Designing a nanobody against a bacterial toxin

The surface that this nanobody covers on its target, a bacterial toxin, consists of beta strands with nearby loops and parts of helices. It mixes hydrophobic side chains with acidic and basic ones, and offers backbone groups for hydrogen bonding.

Target sequence: MKPFHWNPTKNQQLITQRGLSFDEIVQAIAQGQLLDVIEHPNTEQYSHQKIFIVKIKDYVYLVPFVENESEIFLKTIIPSRKMKKKYLGG

Starting nanobody sequence: QVQLQESGGGLVQAGGSLRLSCAASGSDIGNSNVGWYRQAPGKEREFVAAIFWGSITNYADSVKGRFTISRDNAKNTVYLQMNSLKPEDTAVYYCAVIRRFYNSNEYWGQGTQVTVSS

Predicted structure:
């Protein structure tokens, strides 16, 4: 997999507001907790974006990303009750 | 319904290479998420590598840079190229179609033994 990058200011906001960082996402992916990769559902507004579906503990997070020839850029981390139900059953 | 058949395991000296194959029958797995896992005696099964939709690949830290997962959709087959093998890579290697959703079926192969001598 290409190296991961992100906006450091966004990472700090996520740590402060949600107690969760892109570093934790990368660790979860390396530990086999990447459940799926899907196309962004709004292809008109977010063309070329894909979403990592990631499990951390007993919850599920959506991590929108963009990819170029050399890197994967992580955009944000979104907790999702809907996706927890879909992938883990509740 | 999918049936998975692993092959390519065997005995190899440390520093050597093997290529494992996971051939699928019964259904096309070209759009499936497919993983390789391994289990050494007395240990829990552990994640090795996976290939997802969009050719996204993921590797455990212990194999990153040494192992490469790939797929050949024309042959309905997923491969694990294992280079720079170490004795600690000794295990039974399993391929699996990863359950996409909670109520989806999960499919596993029977496993292939990889033994790395020092």
């Amino acid at each position: 997999m290409k190296p991961f990058h992100w906006n450091p200011t966004k990472n700090q906001q996520l740590i402060t507001q949600r107690g969760l960082s892109f570093d934790e996402i990368v660790q979860a992916i390396a530990q086999g907790q990447l459940l799926d990769v899907i196309e962004h559902p709004n292809t008109e507004q977010y063309s070329h974006q894909k979403i990592f579906i990631v499990k951390i503990k007993d919850y599920v997070y959506l991590v929108p990303f963009v990819e170029n020839e050399s890197e994967i850029f992580l955009k944000t981390i979104i907790p999702s009750r809907k996706m927890k139900k879909k992938y883990l059953g509740g | 319904q999918v049936q998975l058949q692993e092959s390519g395991g065997g005995l190899v000296q440390a520093g050597g290479s093997l290529r494992l194959s996971c051939a699928a029958s019964g259904s096309d797995i070209g759009n499936s998420n497919v993983g390789w896992y391994r289990q050494a005696p007395g240990k829990e099964r552990e994640f090795v590598a996976a290939i997802f939709w969009g050719s996204i690949t993921n590797y455990a830290d212990s194999v990153k840079g040494r192992f490469t997962i790939s797929r050949d959709n024309a042959k309905n087959t997923v491969y694990l190229q294992m280079n720079s093998l170490k004795p600690e890579d000794t295990a039974v290697y399993y391929c699996a179609v990863i359950r996409r959703f909670y109520n989806s079926n999960e499919y596993w192969g029977q496993g292939t033994q990889v033994t790395v001598s020092s």

Every structure and binding outcome here is computed, and none is measured. Residues are numbered sequentially along each chain, without an antibody numbering scheme. CDR1, CDR2 and CDR3 are the nanobody's variable loops. Each variant is made from the best design so far and compared with it.

Problem. What happens with I to R at position 98, in the binder's CDR3?

Solution. Predicted affinity is far lower, and the starting design stays. Binder I98 has no steady contact with the toxin, and the variant cannot be placed reliably, so contacts do not explain the loss. A long, charged side chain may disturb the shape of the loop.

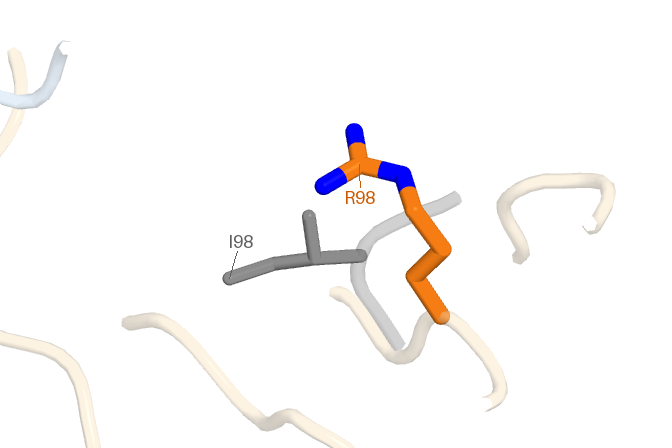
I to R at position 98, overlaid on the earlier pose, with the old side chain gray and the new one orange; target residues, blue in close-ups, are too distant to appear here. Here and below, any dashes link polar atoms that lie close in one sampled model; the text counts only contacts that most of the models share.

Problem. How does G to R at position 54, in CDR2, fare?

Solution. The variant has far lower predicted affinity and is dropped. Binder G54 only grazes target K50, and with arginine no dependable binding arrangement emerges. Bulk and positive charge beside a lysine could be unfavorable, or the loop may need glycine's backbone freedom.

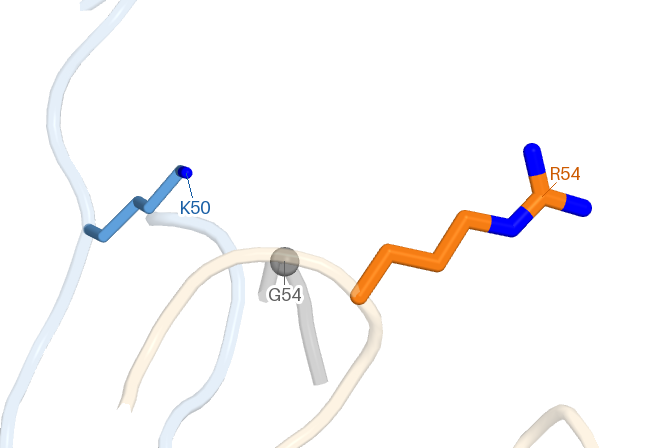
G to R at position 54, overlaid on the earlier pose, with target K50.

Problem. What follows from F to L at position 101, in CDR3?

Solution. Predicted affinity is much lower, so F stays. The ring of binder F101 rests against target K86 and Y87, whereas the leucine variant's placement is uncertain. Both residues are hydrophobic, which suggests that hydrophobicity alone does not satisfy this position.

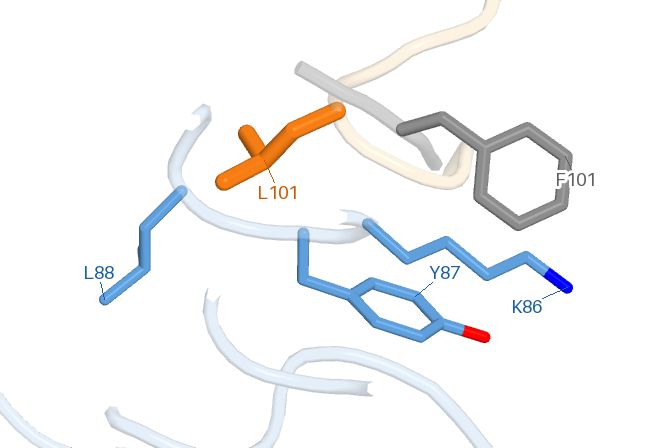
F to L at position 101, with target K86, Y87 and L88.

Problem. What does R to I at position 100, in CDR3, do?

Solution. It gives far lower predicted affinity and is set aside. Binder R100 lies against target D36 and forms a salt bridge with it. Isoleucine has no charge to pair with that acid, a plausible reason why the variant finds no convincing fit.

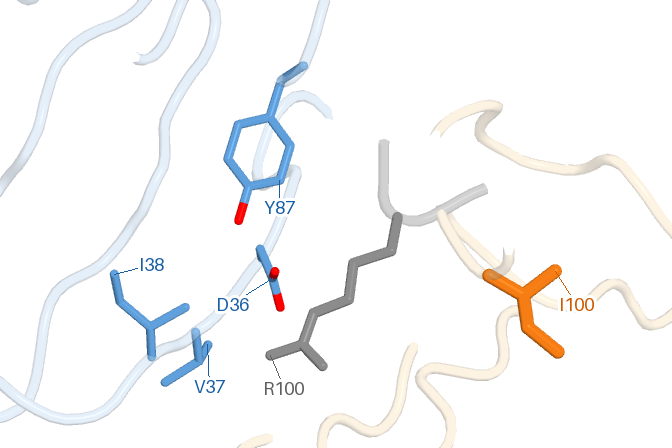
R to I at position 100, overlaid on the earlier pose, with target D36, V37, I38 and Y87.

Problem. How does the design respond to N to D at position 31, in CDR1?

Solution. Predicted affinity is higher, and this variant becomes the best design so far. Neither binder N31 nor D31 touches the toxin consistently, so direct contacts do not account for the gain. The mutation adds negative charge at nearly the same size and may act through loop shape or longer-range electrostatics.

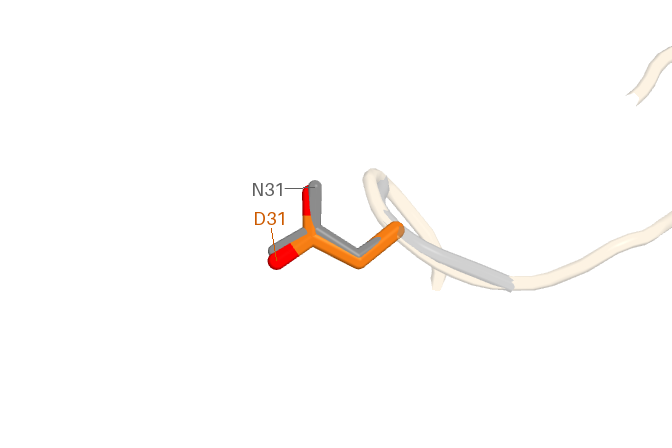
N to D at position 31, with no target residue near enough to show.

Problem. With D31 carried forward, what comes of Y to Q at position 102, in CDR3?

Solution. Predicted affinity is lower, and Y is retained. Binder Y102 makes a backbone-to-backbone hydrogen bond with target K86 and lies against L88 and G89. Glutamine keeps the bond but loses the packing, which suggests that the broad ring adds something a flexible amide cannot.

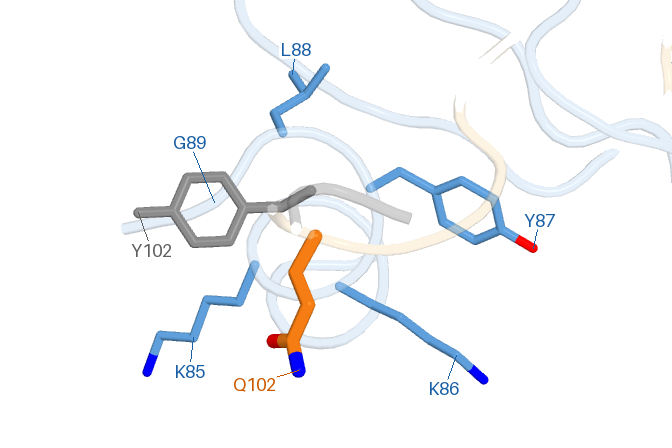
Y to Q at position 102, with target K86, L88 and G89 among the residues shown.

Problem. What is the effect of I to Q at position 56, in CDR2?

Solution. Far lower predicted affinity rules this variant out. Binder I56 nestles against target V37 and F65, both nonpolar, while the glutamine variant has no trustworthy placement. A polar amide would probably give up water on this patch without finding good hydrogen-bond partners.

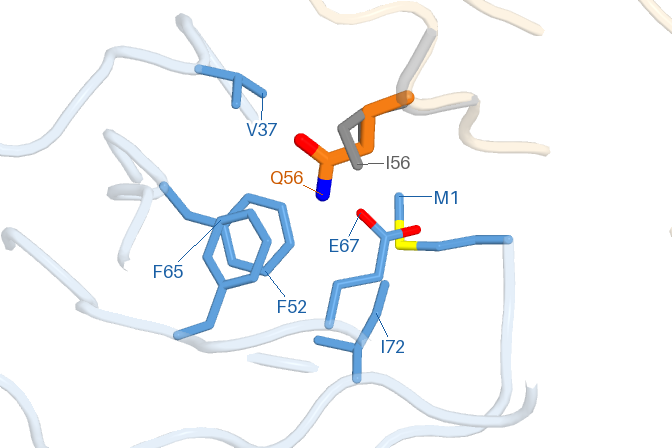
I to Q at position 56, overlaid on the earlier pose, with target residues including V37, F52 and F65.

Problem. How does F to Y at position 101, in CDR3, compare?

Solution. Predicted affinity is about the same, and the best design so far keeps F. Tyrosine meets target K86 and Y87 just as phenylalanine does. The added hydroxyl appears to be tolerated without contributing anything.

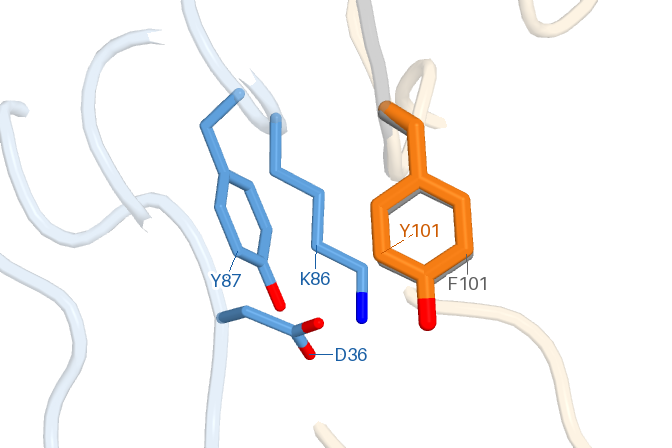
F to Y at position 101, with target D36, K86 and Y87.

Problem. What happens with R to N at position 100, in CDR3?

Solution. This variant's predicted affinity is far lower, so R stays. Arginine pairs with target D36, but with asparagine the complex cannot be modelled with confidence. Asparagine can form hydrogen bonds, yet it is short and neutral, so polarity alone seems a poor substitute for reach and positive charge.

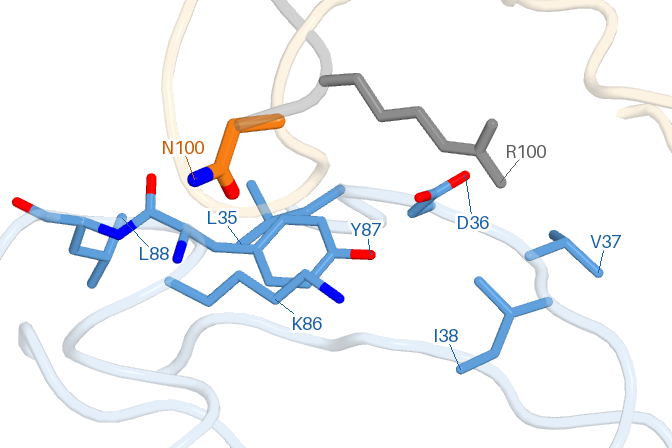
R to N at position 100, overlaid on the earlier pose, with target residues including D36, V37 and Y87.

Problem. What does F to A at position 101, in CDR3, do?

Solution. Predicted affinity is higher, making this the best design so far. Alanine only brushes target K86 and Y87, where the ring used to pack, but neighboring binder R100 gains a hydrogen bond to the backbone of target V37. The small side chain may let the loop settle in a way that helps R100. The ring is thus dispensable in the model, and its absence alone cannot explain the leucine result.

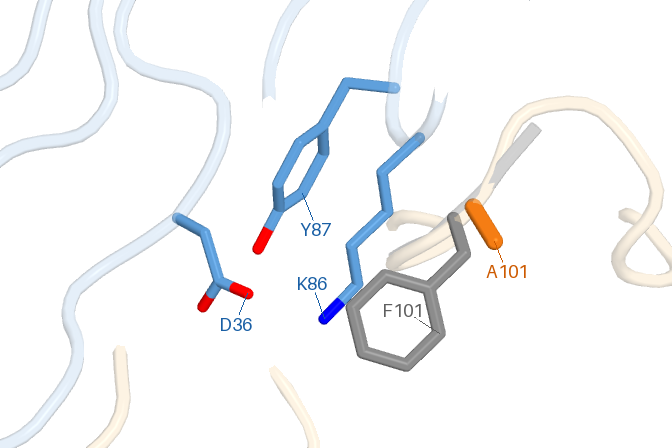
F to A at position 101, with target D36, K86 and Y87.

Problem. With D31 and A101 in the binder, how does I to R at position 56, in CDR2, fare?

Solution. Predicted affinity is much lower, and I stays. Isoleucine's fit against target V37 and F65 gives way to an unreliable pose. Together with the glutamine result, this suggests that the patch favors a nonpolar partner over a polar or charged one.

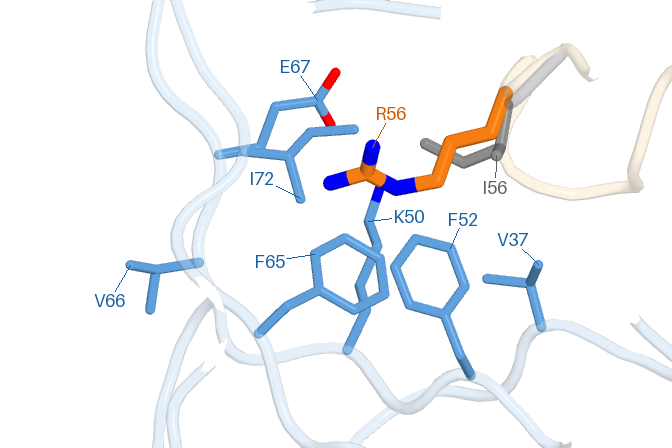
I to R at position 56, overlaid on the earlier pose, with target residues including V37, K50, F52 and F65.

Problem. What follows from Y to S at position 102, in CDR3?

Solution. The variant is lower in predicted affinity and is not kept. Serine loses the backbone bond to target K86 and the packing on G89, and scarcely reaches L88. Binder R100 also shifts, giving up its packing on target D36 and its bond to V37 to lie against Y87 and the like-charged K86. Tyrosine may therefore help hold its neighbors in place.

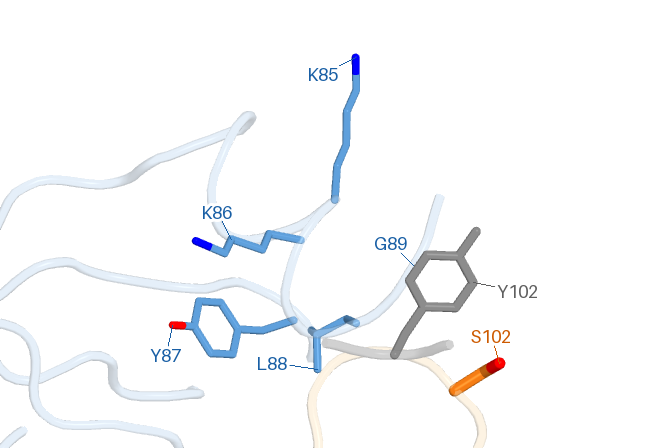
Y to S at position 102, with target K85 through G89.

Problem. What is the effect of N to V at position 58, in CDR2?

Solution. Predicted affinity is far higher, and the variant takes over as the best design so far. Binder N58 touches target M1 and I29 and hydrogen bonds to the I29 backbone. Valine gives up that bond, keeps both packing partners and adds target L34. Elsewhere, binder framework residue F47 gains contact with target A30 and Q31, and binder I56 with target F52. A compact hydrophobic side chain seems to suit this nonpolar spot and let the surrounding surfaces sit closer.

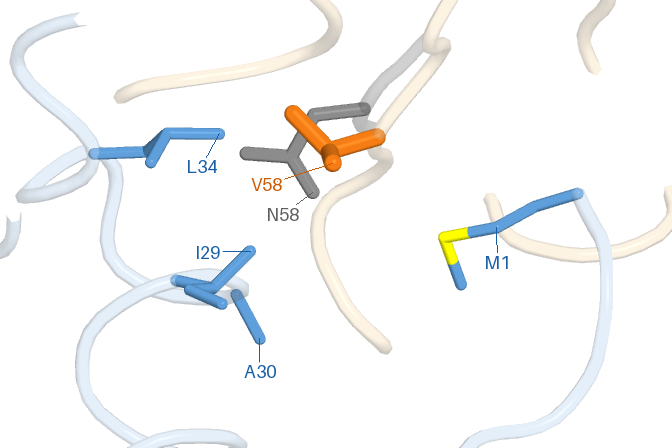
N to V at position 58, with target M1, I29, A30 and L34.

Problem. With V58 also carried forward, what comes of Y to F at position 102, in CDR3?

Solution. The result is far lower predicted affinity, so Y stays. Binder F102 leaves target K86, L88 and G89, losing the backbone bond, and lies against Q33, L35 and K55. Binder W53 gains a hydrogen bond to the target V37 backbone, but R100 loses its own, and binder V58 parts from target L34. The hydroxyl may favor the original arrangement, although no specific bond of that group explains why.

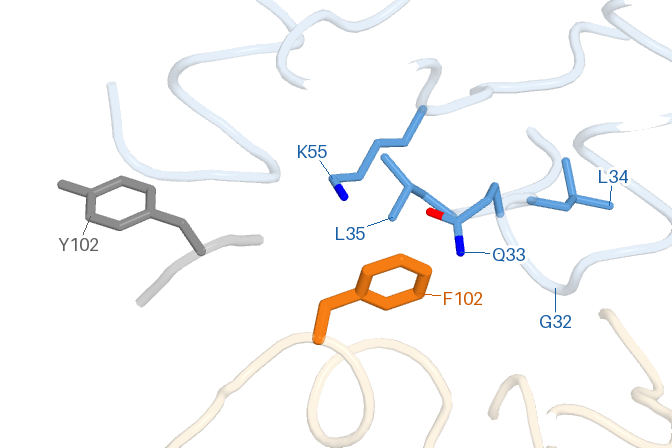
Y to F at position 102, with the earlier binder overlaid on the new pose and target residues including Q33, L35 and K55.

Problem. How does V to L at position 58, in CDR2, compare?

Solution. Leucine gives far lower predicted affinity, and V is retained. It still touches target M1 and I29 but no longer L34. Binder F47 loses target A30 and Q31, and binder I56 loses target F52, undoing the contacts that came with valine. The longer side chain probably props the surfaces apart.

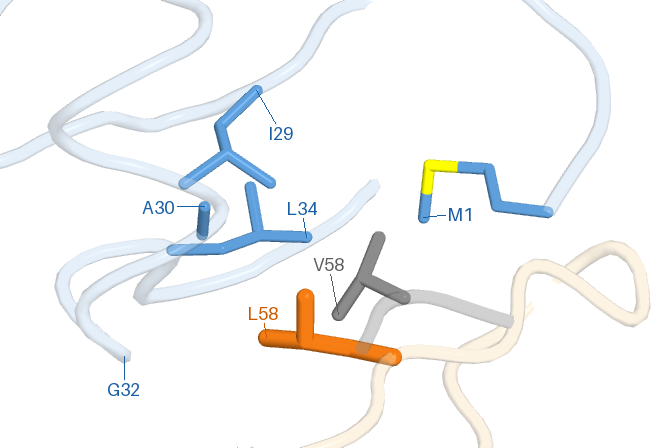
V to L at position 58, with target M1, I29, A30, G32 and L34.

Problem. What does I to R at position 98, in CDR3, do now that the binder carries D31, V58 and A101?

Solution. Predicted affinity is lower, and the mutation is again dropped. Either side chain only skims target L35. With arginine, however, binder R100 stops packing against target D36, and binder Y102 loses its backbone bond to target K86 and its contact with L88. This points to an indirect disturbance of CDR3.

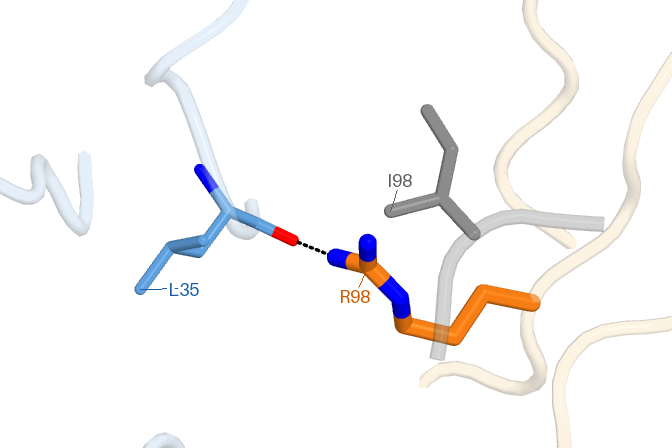
I to R at position 98, with target L35.

Problem. What happens with S to G at position 55, in CDR2?

Solution. Predicted affinity is essentially unchanged, so S stays. Neither residue makes lasting contact with the toxin, and the loop appears to tolerate losing this small side chain.

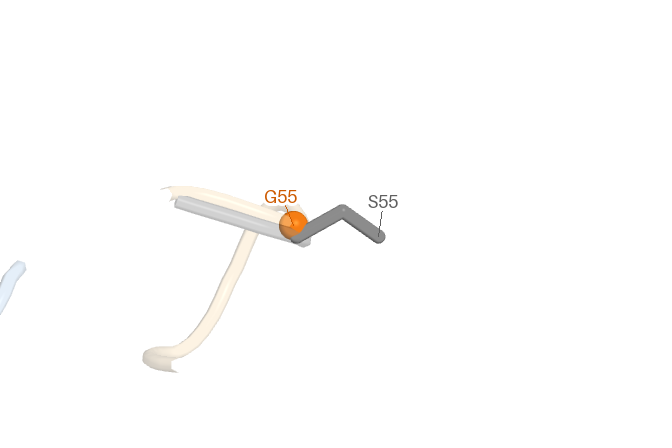
S to G at position 55, with no target residue near enough to show.

Problem. How does the design respond to R to K at position 100, in CDR3?

Solution. Predicted affinity stays about level, and R is kept. Lysine still lies against target D36, though without arginine's salt bridge or its hydrogen bond to the V37 backbone. Given the large losses with isoleucine and asparagine, a long, positive side chain near D36 may matter more than those particular bonds.

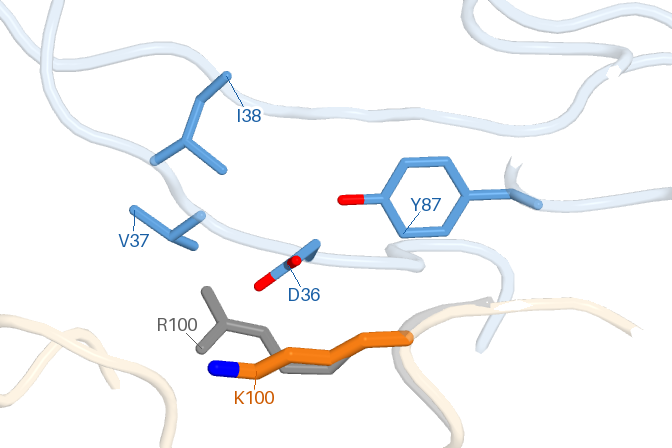
R to K at position 100, with target D36, V37, I38 and Y87.

The best design overall combines N to D at position 31, N to V at position 58 and F to A at position 101. Its predicted affinity is far higher than that of the starting design, and its interface is modelled with confidence.

Final nanobody sequence: QVQLQESGGGLVQAGGSLRLSCAASGSDIGDSNVGWYRQAPGKEREFVAAIFWGSITVYADSVKGRFTISRDNAKNTVYLQMNSLKPEDTAVYYCAVIRRAYNSNEYWGQGTQVTVSS

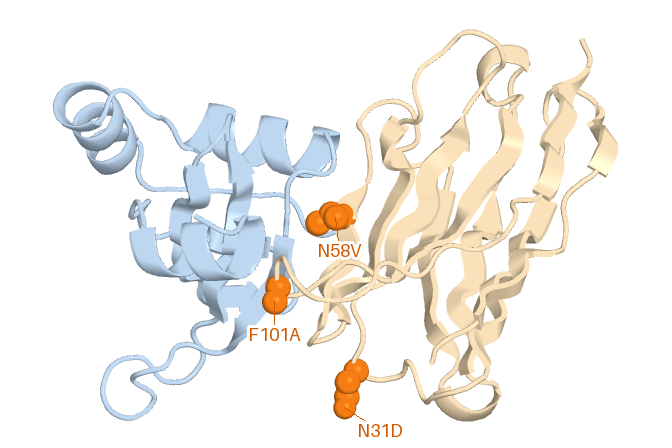
The final complex, with the target pale blue, the binder pale orange and the side chains that differ from the start as orange spheres.

Against this toxin, the predictions favor close nonpolar packing from CDR2. Binder position 58 does best with compact valine against target M1, I29 and L34, and position 56 with isoleucine against target V37, F52 and F65. The aromatic binder residues F52 and W53 cover the target strand around V37, binder N33 hydrogen bonds to target D36, binder F47 covers target A30 to G32, and binder Y59 and K64 touch target M1. These supporting positions are never varied, so their preferences are untested.

In CDR3, the predictions favor a long, positive side chain at position 100 facing target D36, small alanine at 101, and tyrosine at 102 beside target K86, L88 and G89. Away from direct contact, they prefer aspartate to asparagine at binder position 31. They argue against polar or charged residues at 56, the longer leucine at 58, shorter neutral residues at 100, leucine at 101, arginine at 54 or 98, and replacing the tyrosine at 102, even with phenylalanine.